Nanobody variants against the toxin YoeB

The surface of YoeB that this nanobody covers is made of helices and a neighboring strand near the start of the chain. It mixes aromatic and aliphatic side chains with polar and charged ones.

The target sequence is: MHLIFSENAWDDYLYWQKTDKKILTRINNIIKDIQRSPFEGIGKPEPLKHNLSGYWSRRIDDEHRIIYKVQEDGILIAQLRYHY

The starting nanobody is: EVQLVESGGGLVQPGGSLTLSCAASGFTFSDNTLAWYRQAPGKKRELVAGINPLGYLAYMDSVKGRFTISRDNAKNSVYLQMNSLRAEDTAVYYCATVWDPDGSGYFNGLDDLLWGQGTLVTVSS

A model of the two together, with the target as the first chain:
Amino acid sequence: MHLIFSENAWDDYLYWQKTDKKILTRINNIIKDIQRSPFEGIGKPEPLKHNLSGYWSRRIDDEHRIIYKVQEDGILIAQLRYHY
Amino acid sequence: EVQLVESGGGLVQPGGSLTLSCAASGFTFSDNTLAWYRQAPGKKRELVAGINPLGYLAYMDSVKGRFTISRDNAKNSVYLQMNSLRAEDTAVYYCATVWDPDGSGYFNGLDDLLWGQGTLVTVSS
């Protein structure tokens, strides 16, 4: 299953790479878990509603979320910083 | 001295292929997130492809399926294979990486990355 970062998610990843390696490690672990089981697992998976219908979230911490969407040919990582 | 050196740019016809290379000196790529960006005249510098230390990949939509990023840790290098080139792919291509030698932990945008000098790719008949 392909993993695709949006440009915004890639910028968020670079931010964490430079600013907080412990959070980056957690992000990497959550992404690995999303690839294994997109709708169940660590970080309290939740489907999003309204204009983000089809997207899901996982909790990085109290402030930050991973926002992603399961697509026919892969998983789109849309955001890795802040919450919805 | 720490630097990134791109190579492989040139003039190519539409439908052609090029391989770009980026070699690091003065440090080792293995723990770094690496990316190719491009900038066409009058446009913003934009992400083309990225690869992190775990092998996670990012591509812009217009190059997905045509471009492939890869890394060779033994050669301390990252590559961009570009196939089915189009006129709109004409740009200066830059290699970039996260580099924080002082451990400051501060990130204020793409200007805080370590950049190469760029290599020109021209797609024209």
């Amino acid at each position: 299953m392909h993993l695709i970062f949006s440009e915004n998610a890639w910028d968020d990843y670079l931010y964490w790479q430079k600013t907080d390696k412990k959070i980056l490690t957690r992000i990497n672990n959550i992404i690995k878990d999303i690839q294994r089981s997109p709708f169940e697992g660590i970080g309290k998976p939740e489907p999003l509603k309204h204009n983000l219908s089809g997207y899901w979230s996982r909790r990085i911490d109290d402030e930050h979320r991973i926002i992603y969407k399961v697509q026919e040919d892969g998983i789109l990582i849309a955001q890795l910083r802040y919450h919805y | 001295e720490v630097q990134l050196v791109e190579s492989g740019g040139g003039l190519v016809q539409p439908g052609g292929s090029l391989t770009l290379s980026c070699a690091a000196s003065g440090f080792t790529f293995s723990d770094n997130t690496l990316a190719w960006y491009r900038q066409a005249p009058g446009k913003k510098r934009e992400l083309v492809a990225g690869i992190n230390p775990l092998g996670y990949l990012a591509y812009m939509d217009s190059v997905k399926g045509r471009f492939t990023i890869s890394r060779d840790n033994a050669k301390n290098s990252v590559y961009l294979q570009m196939n089915s080139l189009r006129a709109e792919d004409t740009a200066v291509y830059y290699c970039a990486t996260v580099w924080d030698p002082d451990g400051s932990g501060y990130f204020n945008g793409l200007d805080d990355l370590l950049w190469g000098q760029g290599t020109l790719v021209t797609v024209s008949s």

All structures and outcomes here are computed, and none is measured. Each step makes one or more replacements in the reference, meaning the best design so far, and is judged against it. Replacements are always in the binder, and YoeB residues are marked as the target's.

What does F107→Y do in CDR3, where the phenylalanine rests against target L14, Y15 and K18? The replacement is predicted to be advantageous and enters the reference. Tyrosine keeps those contacts and hydrogen bonds to target D11, while the backbone of binder W99 gains a bond to target K18. In this background, the benefit may come from adding polar contacts without giving up the ring.

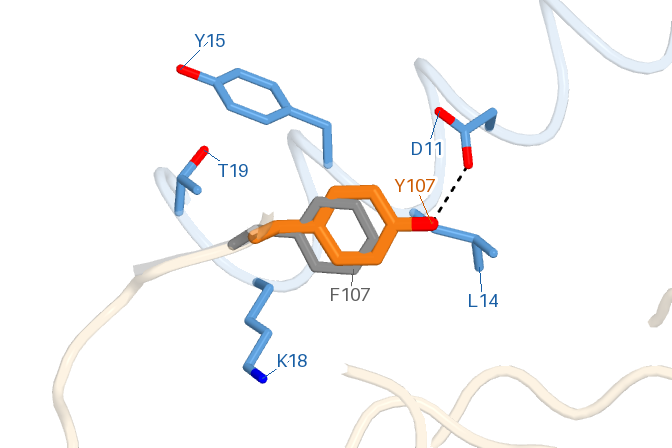
F107→Y beside target D11, L14, Y15 and K18, with the old side chain gray, the new one orange and target residues blue. Throughout, dashed lines are the polar contacts of just the one model drawn; the discussion ignores those that don't recur across predictions.

How does G105→S fare at a CDR3 glycine that only grazes target K18 and T19? It is predicted to be damaging, so glycine stays. Serine makes hardly any contact either, and the bond from the binder's W99 backbone to target K18 is lost, which suggests a small disturbance of this version of the loop.

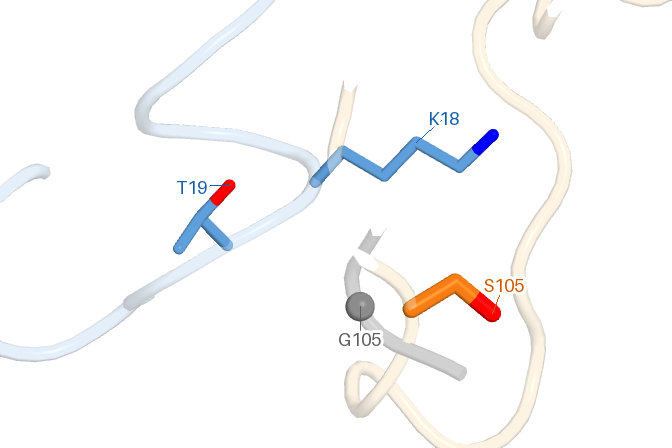
G105→S near target K18 and T19.

What follows from Y56→W in CDR2? The tyrosine lies against target L3 and I31 and hydrogen bonds to the backbone of target N28. The prediction is strongly advantageous, and tryptophan is carried forward. It gives up that bond but spreads across target L3, F5, N28, I31 and K32. The larger ring probably covers the mostly nonpolar patch between strand and helix more fully.

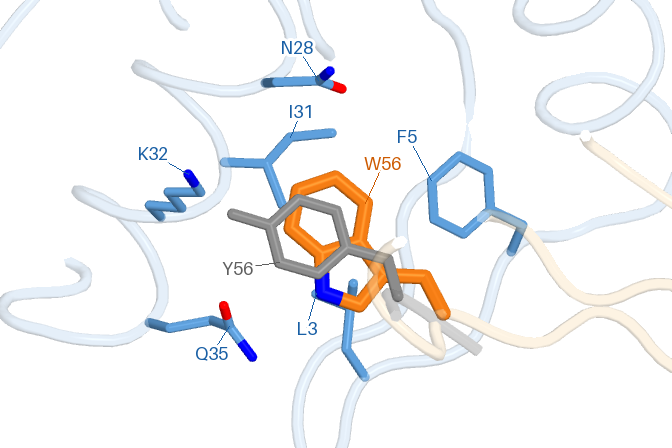
Y56→W among target L3, F5, N28, I31, K32 and Q35.

And N52→T, at a CDR2 asparagine that touches and hydrogen bonds to target Y13? This step is predicted to be advantageous and gives the new reference. Threonine loses the bond but contacts both W10 and Y13 of the target. Elsewhere, hydrogen bonds appear from binder Y37 to target W10 and from binder W56 to target Q35. A compact, less polar side chain may fit these aromatic neighbors better.

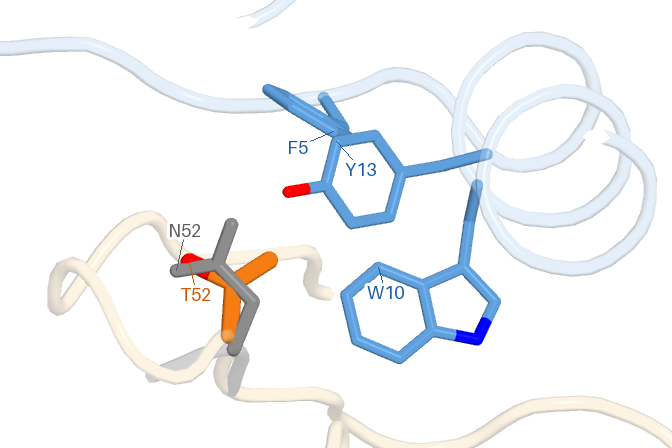
N52→T with target F5, W10 and Y13.

What comes of D31→L in CDR1, where the aspartate's backbone bonds to target Q17? It is predicted to be tolerated, with no clear change, and is not kept. Leucine only brushes that glutamine, so the lost bond seems to matter little.

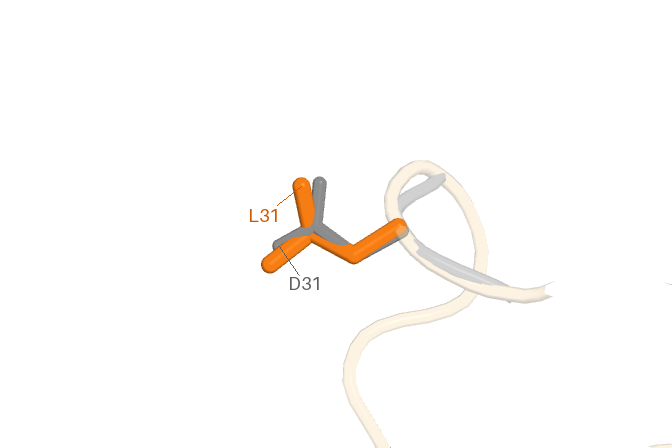
D31→L, with no target residue close enough to draw.

How about L57→T, at a CDR2 residue that pairs backbone to backbone with target F5? The modelled effect is damaging, and leucine remains. Threonine keeps the same hydrogen bond, so the contacts do not explain the loss.

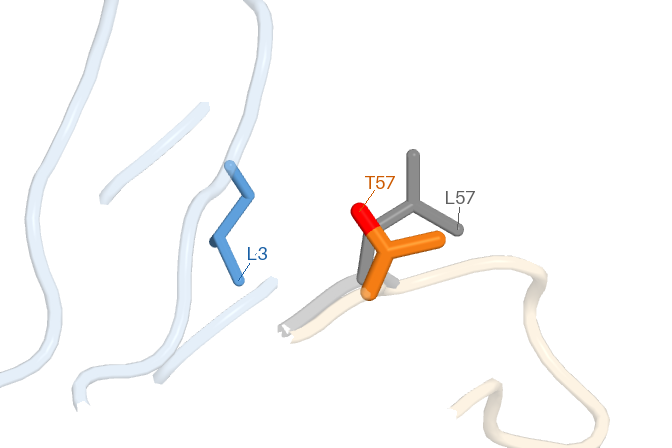
L57→T near target L3.

What is the effect of Y106→R in CDR3, where the tyrosine's backbone bonds to target K18? The prediction is neutral, and the reference stands. Arginine makes the same bond, as might be expected of a contact that does not use the side chain.

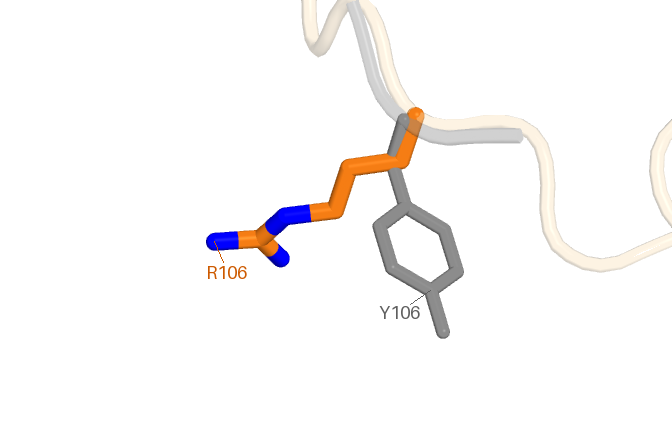
Y106→R, with no target residue in drawing range.

What happens with V98→P, at a CDR3 valine lying against target L14, Q17 and K18? Proline is predicted to be tolerated without gain, so valine stays. It meets the same residues, and either small nonpolar side chain apparently fills the space.

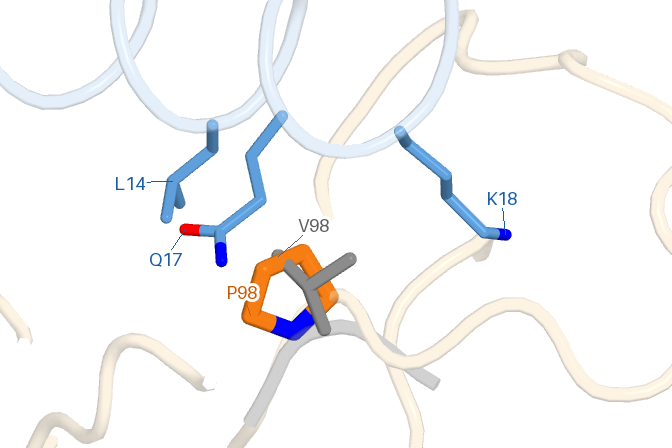
V98→P against target L14, Q17 and K18.

Where does T52→V lead, given that the threonine contacts target W10 and Y13? The computed result is level with the reference, which keeps threonine. Valine has nearly the same shape and touches the same rings, suggesting that shape counts for more here than the hydroxyl.

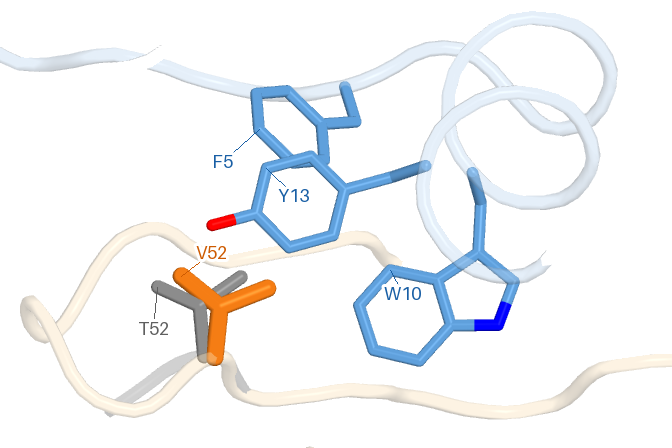
T52→V with target F5, W10 and Y13.

What do L34→I, L57→H and Y107→F do together? L34 in CDR1 scarcely reaches target W10, L57 pairs with the backbone of target F5, and Y107 bonds to target D11 while resting on target L14, Y15 and K18. The combination is predicted to be damaging and is dropped. Isoleucine and histidine keep the earlier contacts, while phenylalanine keeps the packing but loses the bond to D11. This step cannot assign the harm to any one replacement.

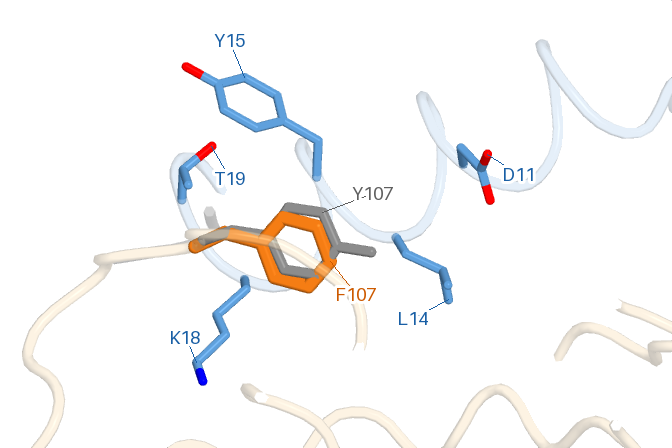
Y107→F beside target D11, L14, Y15 and K18.

What about combining T33→A, L34→M and Y106→R? T33 in CDR1 touches target W10 and L14 and hydrogen bonds to target Q17, L34 grazes target W10, and the Y106 backbone bonds to target K18. Together they are predicted to be advantageous, and all three enter the reference.

Alanine sits against target W10 and Y13 and bonds to target Q17 through its backbone, while binder D31 loses its bond to that glutamine. Positions 34 and 106 keep their contacts, and binder Y107 now also presses against target D11. A smaller residue at 33 may let CDR1 settle against the helix. Y106→R alone is neutral, which points toward the CDR1 pair, but neither of those is tested separately.

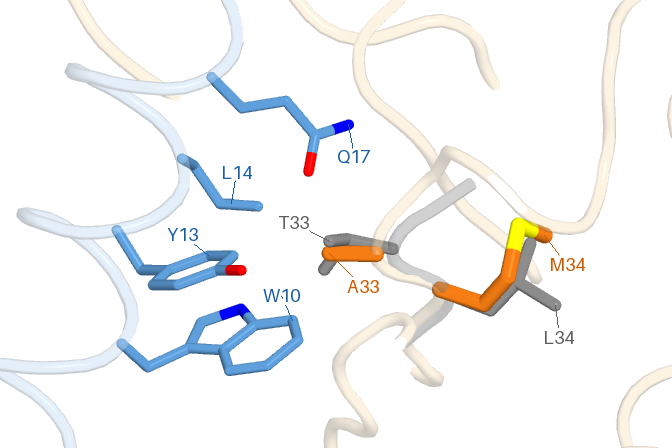
T33→A and L34→M with target W10, Y13, L14 and Q17.

How does A58→D fare in CDR2, where the alanine nestles against target F5 and W10? It is predicted to be severely damaging and is discarded. Aspartate still touches both rings, but the interface shifts. Binder Y37 loses its bond to target W10, and binder L47 and V98 lose contact with target E7 and Q17, respectively. New contacts from binder N32, P53 and L54 do not compensate. The likely cost is burying a charge against aromatic side chains.

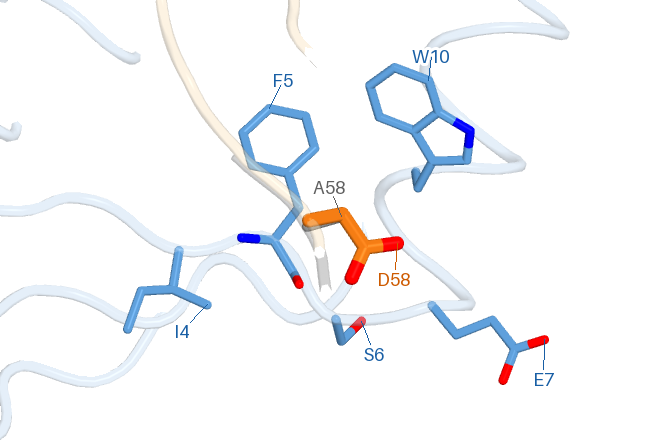
A58→D among target I4, F5, S6, E7 and W10.

What does G105→S do in the present reference, where glycine still only skims target K18 and T19? This time it is predicted to be tolerated, though it is not adopted. Serine rests against target T19, and binder L54 reaches target K32. Its effect appears to depend on the rest of the design, with no benefit in either setting.

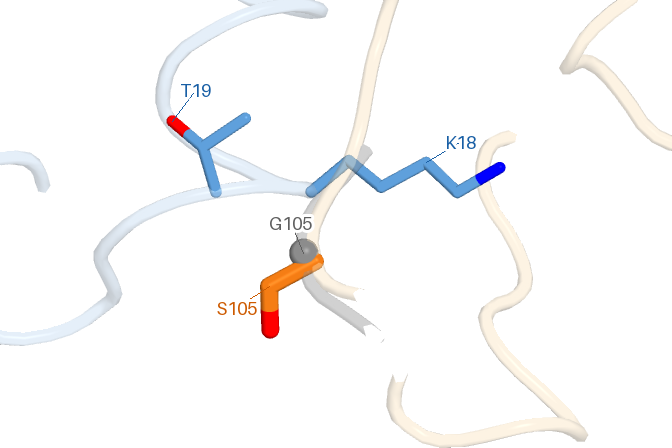
G105→S beside target K18 and T19.

And R106→E, which reverses the charge of a residue whose backbone bonds to target K18? Predicted binding is essentially unchanged, and arginine stays. Glutamate keeps the bond, supporting the idea that this position works through its main chain.

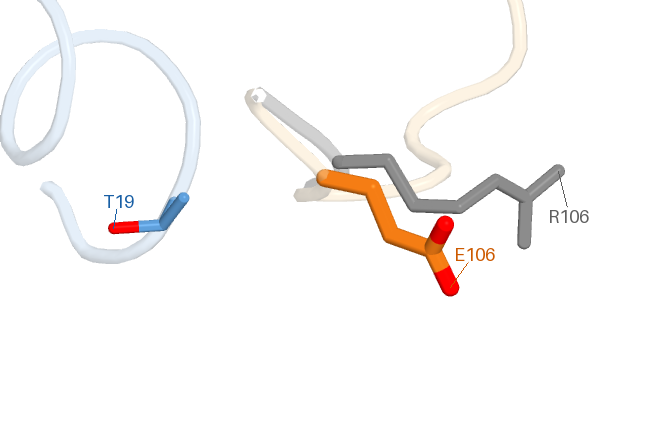
R106→E near target T19.

What results from G50→Y, at a CDR2 glycine that just reaches target W10? The modelled outcome is severely damaging, so glycine is retained. Tyrosine contacts target F5 and W10 and bonds to the F5 backbone, but binder T52 loses both rings and binder L47 loses target E7. The added bulk probably wedges apart surfaces that otherwise fit closely.

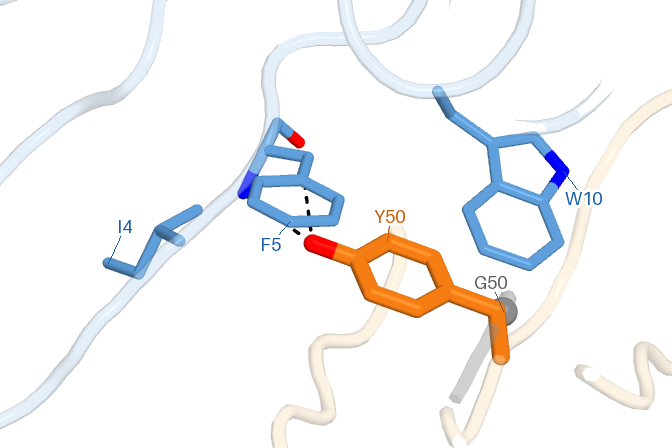
G50→Y with target I4, F5 and W10.

How does L57→F compare, at the leucine paired with the backbone of target F5? Phenylalanine is predicted to be tolerated, leaving the reference as it is. The backbone bond persists, and binder L54 gains contact with target K32. Set beside the threonine result, this hints that a larger nonpolar side chain suits the position.

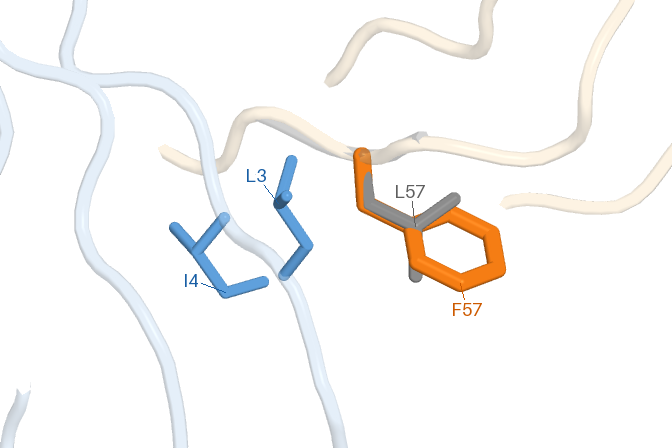
L57→F near target L3 and I4.

What does Y107→Q bring, when the tyrosine bonds to target D11 and lies across target D11, L14, Y15 and K18? The step is predicted to be damaging and is not kept. Of those partners, glutamine retains only Y15. Binder D112 trades its backbone bond to target K18 for a salt bridge, binder N32 bonds to target Q17, and binder L47 and V98 lose contacts. A flexible polar side chain probably cannot cover the helix as a ring does.

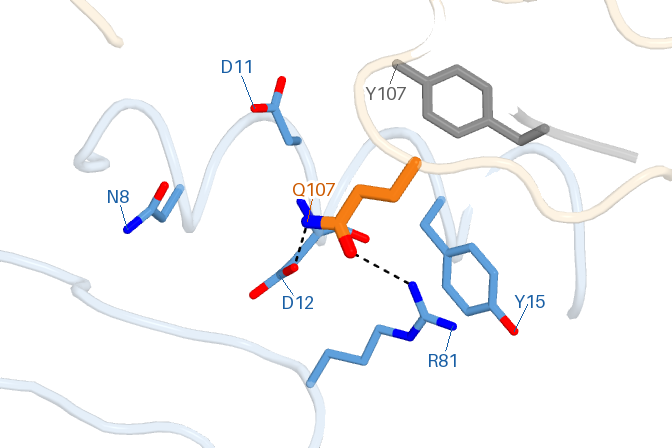
Y107→Q, with the old binder laid onto the new pose, near target N8, D11, D12, Y15 and R81.

What about Y107→F alone, starting from the same tyrosine contacts? It is predicted to be tolerated, with no clear difference, and tyrosine stays. Phenylalanine loses target D11 but keeps target L14, Y15 and K18. The ring thus seems to be the main requirement, while the hydroxyl's advantage in the starting design is not evident here.

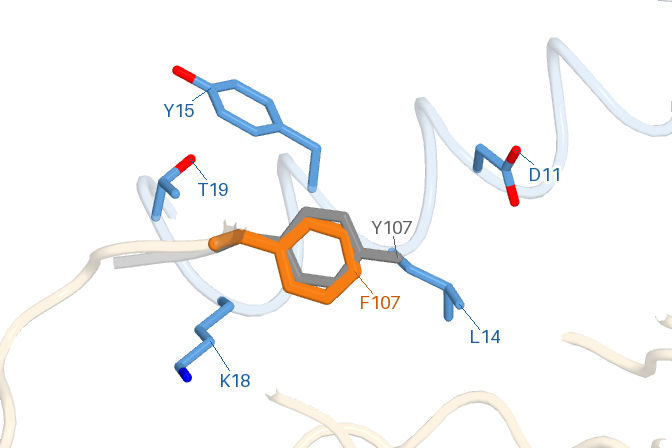
Y107→F with target D11, L14, Y15 and K18.

The best design overall carries T33→A, L34→M, N52→T, Y56→W, Y106→R and F107→Y. It is predicted to bind far better than the start, and its interface is modelled with confidence.

Its sequence is: EVQLVESGGGLVQPGGSLTLSCAASGFTFSDNAMAWYRQAPGKKRELVAGITPLGWLAYMDSVKGRFTISRDNAKNSVYLQMNSLRAEDTAVYYCATVWDPDGSGRYNGLDDLLWGQGTLVTVSS

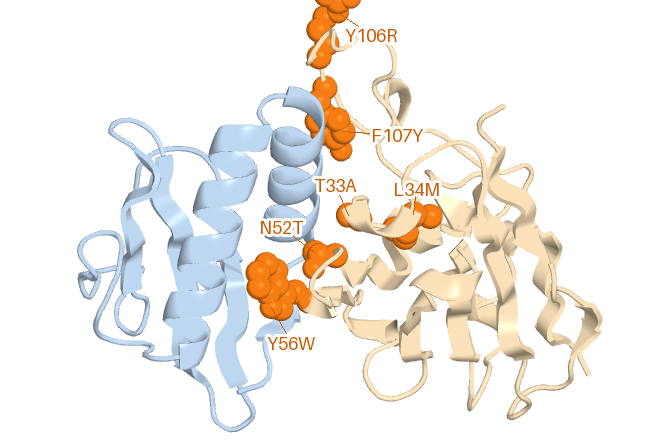
The whole final complex, with the target pale blue, the binder pale orange and side chains that differ from the start as orange spheres.

What, then, does YoeB want from a binder? The predictions favor tryptophan at binder position 56, over the patch around target L3, F5 and I31, and an aromatic ring at 107, over target L14, Y15 and K18. Around target F5, W10 and Y13 they favor small, uncharged binder residues: glycine at 50, threonine or valine at 52, alanine at 58 and, less certainly, alanine at 33. Valine or proline serves at 98.

Binder positions 57 and 106 hydrogen bond through their backbones, with leucine or phenylalanine preferred to threonine at 57 and either charge accepted at 106. The predictions argue most strongly against bulk at 50 and a negative charge at 58, and also against trading the ring at 107 for a flexible polar side chain.